Side-chain edits in a minibinder for a bacterial macro domain

An arginine sits on a loop of the target, a macro domain-containing protein from Alphaproteobacteria, and pairs with acidic side chains on the first helix of an 87-residue minibinder. The structures here are computed, and every effect on binding comes from a calculation rather than an experiment.

The target sequence is: MVAVRQRWPLWSDQYKEREVTDLRVLQGDIATLDVDVIVNAAAPGLGGGTGVSRAIHGAAGPDLFAAATALDPVGRGDAGITPGFALKARWVVHAVGPVYVTGKLGEDKVLARCYRRALELCVEKQGRSIAFPAISTGAYRFPKDQAARIAVETVRAFVGECPDALDQVLFVATGGDNIRELTAALSAQP

The starting binder is: MKPYAEMSKDEKMAIADFFIEAYRAYKTGEEDDKKAFDKYVKEYSKDEYREMIKDAKEALKTNVTPYKRELLKEGIEVYKFIIKYLN

A model of the two together, with the target as the first chain:
């Protein structure tokens, strides 16, 4: 809240043109992206995993495993950061998502915290671009529509709070269901 | 969802992680948590749960991280409970 505003131009293009962060959905392999940070959908213990985690570890090389496991403990709803090693991305954020049981155990808040922690770590490293997988929508069974809404809402809230922090956020998935739900969530204006 | 026998080792670990959390929810006693547990445990047969126990015991004979070791131990106890639960 601006307590006092004096002599500011009524028609300032800088004030009206404060549109700084590009949010996009991308179908593809997150491990190939040339961004500052990619997010790994990690399992607790941070050693390996399925789907996205396997792709990231495979592309980064074996030093990623050693660096990631050294971050432990990282609980559900939290994240740690490592170098990207052989990846094009400079950093990997290893976010540990919730297991979805009923949706009444705070799973939504845990998932939202994964996205927020990853964004915070990206900014701490002075990263300006970050790519997210569809966290917890695989073996952890988070419903894809709810997960997509939480992902988009959390990123939008963060960008609103920190409008100059990021140039780009990518929501990345390989499966058509996740792409459809992410696209729908991004198209649905708050 | 693919059959358990077709899953990779990492996918099998994720199953253990899932059922540990489902069982923790079951223990709260809340009706919705108990209904969810009942539904989830019926996705696999007793024979598949026995295979899950066997695989977890074999994994414990290898050099696993301290976290994986505790996960596998807890998973075995949950699968034993599920087998009795399905009787």
């Amino acid at each position: 809240m601006v307590a006092v505003r004096q002599r500011w131009p009524l028609w300032s293009d800088q004030y009206k043109e404060r549109e700084v962060t590009d949010l996009r959905v991308l179908q593809g392999d997150i491990a190939t992206l040339d961004v500052d940070v990619i997010v790994n959908a990690a399992a607790p213990g941070l050693g390996g995993g399925t789907g996205v985690s396997r792709a990231i570890h495979g592309a980064a090389g074996p030093d990623l495993f050693a660096a990631a496991t050294a971050l432990d403990p990282v609980g559900r709803g939290d994240a740690g950061i490592t170098p990207g090693f052989a990846l094009k991305a400079r950093w990997v954020v290893h976010a540990v998502g919730p297991v979805y049981v009923t949706g009444k155990l705070g799973e939504d808040k845990v998932l939202a915290r994964c996205y927020r922690r990853a964004l915070e770590l990206c900014v701490e490293k002075q990263g300006r671009s970050i790519a997210f997988p569809a966290i917890s929508t695989g073996a952890y069974r988070f419903p894809k529509d709810q997960a997509a809404r939480i992902a988009v809402e959390t990123v939008r809230a963060f960008v609103g709070e920190c409008p100059d922090a990021l140039d780009q956020v990518l929501f990345v998935a390989t499966g058509g269901d996740n792409i459809r739900e992410l696209t729908a969530a991004l198209s649905a204006q708050p | 969802m693919k059959p358990y026998a077709e899953m990779s080792k990492d996918e099998k670990m994720a199953i253990a992680d899932f059922f540990i959390e489902a069982y923790r929810a079951y223990k709260t006693g809340e009706e919705d948590d108990k209904k969810a547990f009942d539904k989830y445990v019926k996705e696999y047969s007793k024979d598949e749960y026995r295979e899950m126990i066997k695989d977890a015991k074999e994994a414990l004979k290898t050099n696993v991280t301290p976290y994986k070791r505790e996960l596998l131990k807890e998973g075995i106890e949950v699968y034993k409970f599920i087998i009795k639960y399905l009787n």

That arginine is target Arg76, and its partners are binder Asp17 and Glu21. The binder's second helix lies along the target loop carrying Val101 and Lys104. Each variant below makes one edit to the binder and is compared with the parent sequence, meaning the best design up to that point.

Taken alone, Ala22 to Val may well make the binder hold the target far more tightly. This first-helix position only grazes target Val101, before and after, but neighbouring binder Glu21 now rests against target Arg76. The branched side chain may help seat the helix, though its own contacts hardly explain so large a gain. Val22 joins the parent sequence.

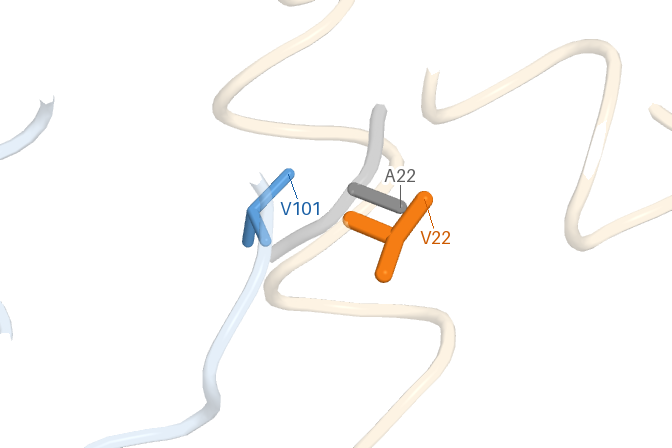
Ala22 to Val beside target Val101, with the old side chain in gray, the new one in orange and target residues in blue. Dashes in these pictures mark polar contacts in a single prediction; the text follows the consensus of the predictions, so the two can differ.

According to the prediction, the Asp17 to Glu variant binds about as well as the parent sequence. The longer acid keeps its hydrogen bond and packing with target Tyr140 but loses the salt bridge to target Arg76, and binder Glu21 stops leaning on that arginine. The bridge from position 17 therefore seems dispensable. Asp17 stays.

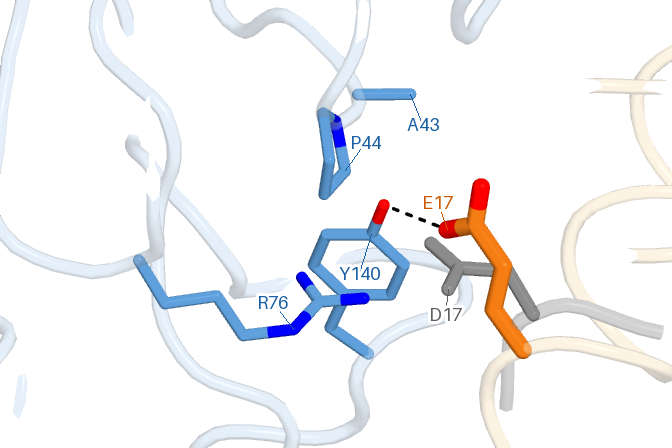
Asp17 to Glu, with target Ala43, Pro44, Arg76 and Tyr140.

Changing Met1 to Pro is expected to leave a stronger binder. Either residue just brushes target Arg141 from the start of the chain, and binder Glu11 loses its contact with target Thr50, so the contacts do not account for the improvement. Pro1 is carried forward.

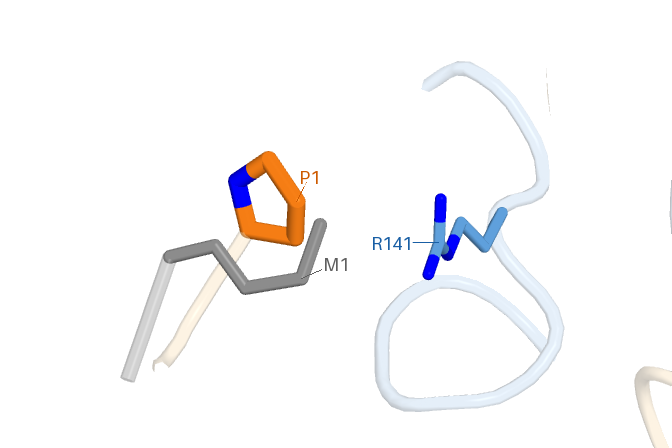
Met1 to Pro, near target Arg141.

The Tyr67 to Phe variant shows essentially unchanged predicted binding. Both rings, projecting from the fourth helix, lie against target Pro44 and Gly45, which suggests that the hydroxyl adds little. The parent sequence keeps Tyr67.

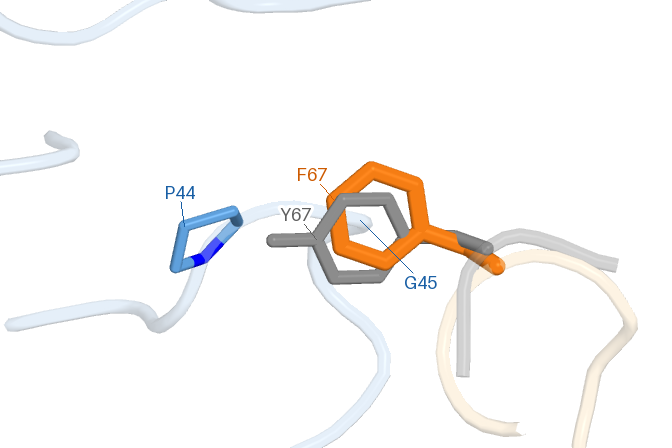
Tyr67 to Phe, with target Pro44 and Gly45.

On its own, Val22 to Leu is predicted to loosen binding greatly. Leucine still only skims target Val101, but the interface shifts around it. Binder Ala14 and Ala25 pick up contacts with target Tyr140 and Leu105, respectively, while binder Glu21 loses its packing against target Arg76 and binder Glu43 loses its salt bridge to target Arg141. The larger side chain may nudge the binder into a poorer fit. Val22 remains.

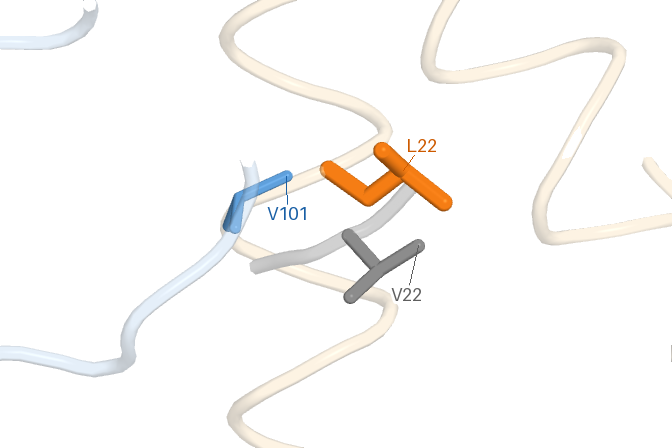
Val22 to Leu, beside target Val101.

By the calculation, the Ala36 to Leu variant binds far worse than the parent sequence. Alanine's methyl group, on the second helix, sits against target Val101. With leucine, the binder cannot be placed reliably, so there are no new contacts to interpret. A lack of room is a plausible cause, and Ala36 is retained.

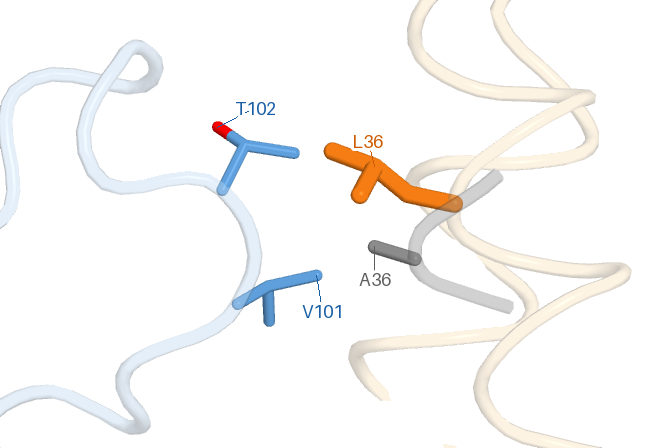
Ala36 to Leu, with target Val101 and Thr102.

Switching Glu21 to Gln is expected to give a weaker binder. Glutamine has nearly the same shape and still lies against target Arg76 and Val99, but its neutral amide cannot form the salt bridge. That points to a role for the negative charge, and the edit is dropped.

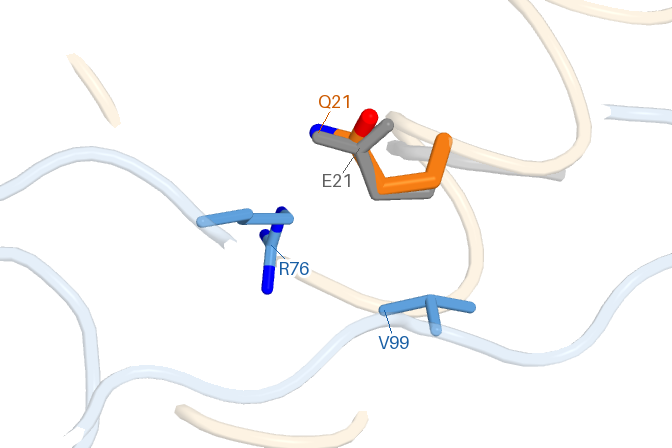
Glu21 to Gln, with target Arg76 and Val99.

The Glu21 to Tyr variant shows sharply reduced binding in the model. Tyrosine also touches target Arg76 and Val99 without a salt bridge. The larger penalty may reflect the added difficulty of fitting a rigid ring where a flexible chain was. The parent sequence is unchanged.

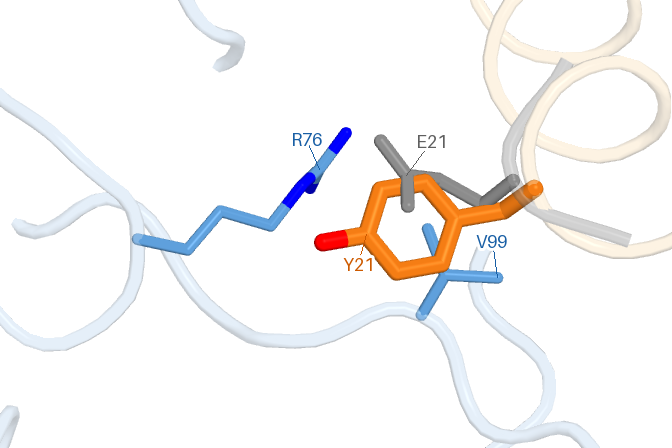
Glu21 to Tyr, with target Arg76 and Val99.

Taken alone, Glu21 to Asp is predicted to make binding far less tight. Aspartate preserves the salt bridge to target Arg76 and the contact with target Val99, but, being one carbon shorter, no longer lies along the arginine. Charge alone is apparently insufficient, and reach seems to matter too. Glu21 stays.

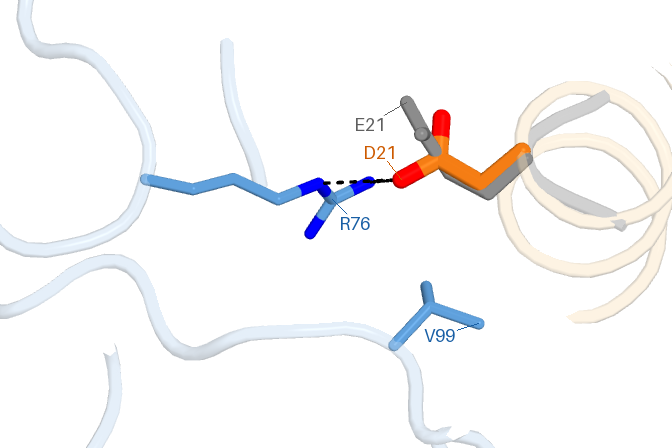
Glu21 to Asp, with target Arg76 and Val99.

According to the prediction, the Asp17 to Leu variant binds much worse than the parent sequence. Leucine makes nonpolar contact with target Pro44 and Tyr140, giving up both the bridge to target Arg76 and the hydrogen bond to Tyr140. Since glutamate loses the bridge without evident cost, the hydrogen bond, or an acidic group more generally, is the likelier requirement. Asp17 is kept.

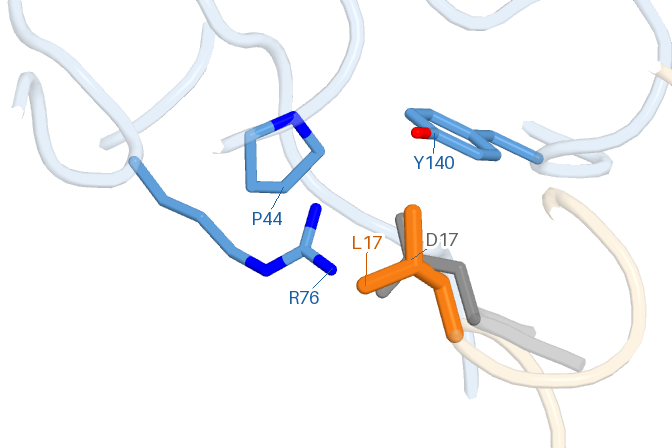
Asp17 to Leu, with target Pro44, Arg76 and Tyr140.

Changing Asp33 to Ser is expected to strengthen binding. Both residues make only glancing contact with target Thr102 and Leu105, but next door on the second helix, binder Asp32 now settles against Thr102. A smaller, uncharged side chain may let this stretch fit the target loop better. Ser33 enters the parent sequence.

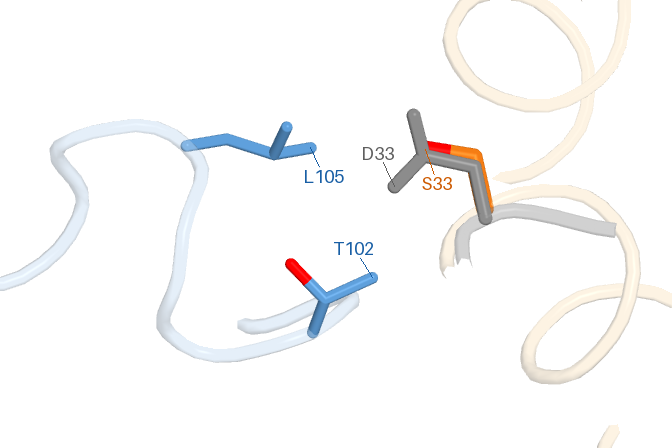
Asp33 to Ser, near target Thr102 and Leu105.

The Glu21 to Leu variant shows reduced computed binding. Leucine maintains the packing against target Arg76 and Val99 and forfeits the salt bridge. As with glutamine, packing seems unable to make up for the missing charge, so Glu21 remains.

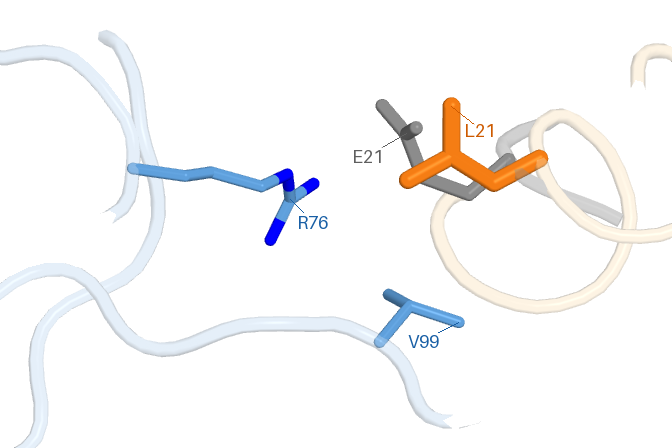
Glu21 to Leu, with target Arg76 and Val99.

By itself, Asp10 to Glu is predicted to leave binding about as tight as before. Either acid reaches from the first helix to touch target Gly49 and Thr50 and form a salt bridge with target Arg54. Glutamate also rests against that arginine, to no clear benefit, and Asp10 stays.

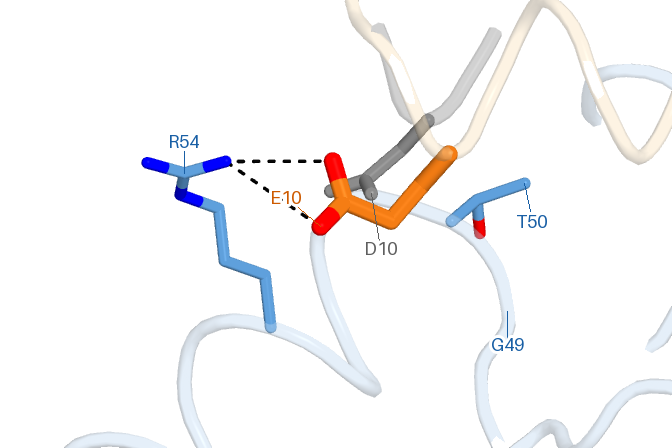
Asp10 to Glu, with target Gly49, Thr50 and Arg54.

In the model, the Asp32 to Glu variant binds much like the parent sequence. Aspartate sits against target Thr102 and forms a salt bridge with target Lys104, whereas glutamate scarcely meets either. Those contacts may contribute little, as is common for ion pairs exposed to water. Asp32 is retained.

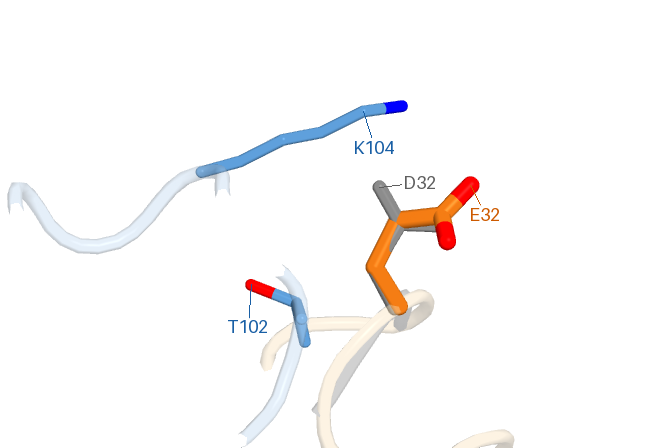
Asp32 to Glu, with target Thr102 and Lys104.

Switching Ala36 to Ser is expected to give a roughly equal binder. Serine keeps the contact with target Val101 and adds a hydrogen bond to its backbone, which may only repay the cost of stripping water from the hydroxyl. Set beside the leucine result, this suggests that small size is what counts here. Ala36 stays.

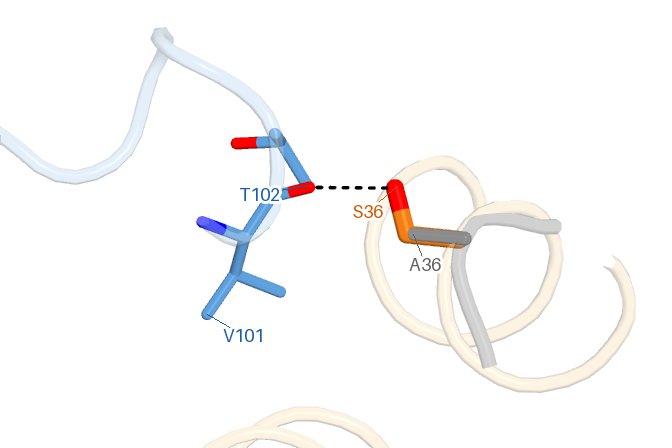
Ala36 to Ser, with target Val101 and Thr102.

The best design overall combines Met1 to Pro, Ala22 to Val and Asp33 to Ser. Its interface is modelled with confidence, and it is predicted to bind far better than the starting binder.

Its sequence is: PKPYAEMSKDEKMAIADFFIEVYRAYKTGEEDSKKAFDKYVKEYSKDEYREMIKDAKEALKTNVTPYKRELLKEGIEVYKFIIKYLN

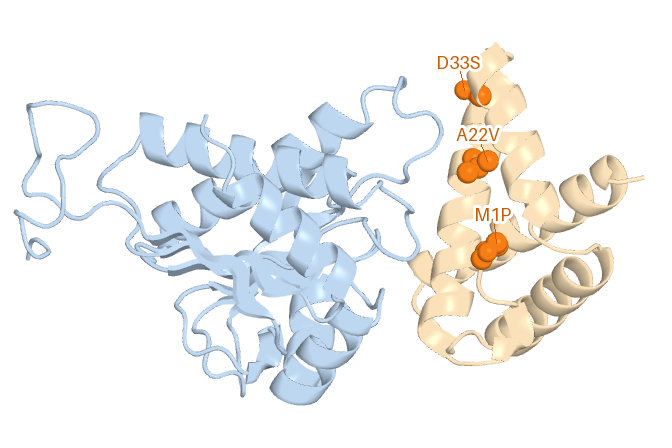
The whole final complex, with the target in pale blue, the binder in pale orange and the changed side chains Pro1, Val22 and Ser33 as orange spheres.

Against this target, the predictions favor a first helix that presents well-fitted acids. Binder position 21 does best with glutamate, which has both the charge to pair with target Arg76 and the length to lie along it. Position 17 takes either acid, each able to hydrogen bond to target Tyr140, and position 10 takes either for its bridge to target Arg54. At position 67, tyrosine and phenylalanine serve equally against target Pro44 and Gly45. Binder Phe18, Tyr40 and Glu43 also line the interface, around target Val99, Val101 and Arg141, though no variant tests them.

Facing the target's Val101 loop, the predictions favor modest side chains: valine at binder position 22, serine over aspartate at 33, and alanine or serine at 36. They also prefer proline to methionine at position 1, for reasons the contacts leave open. They argue against leucine at 17, 22 or 36, and against a shorter, neutral or aromatic replacement for Glu21.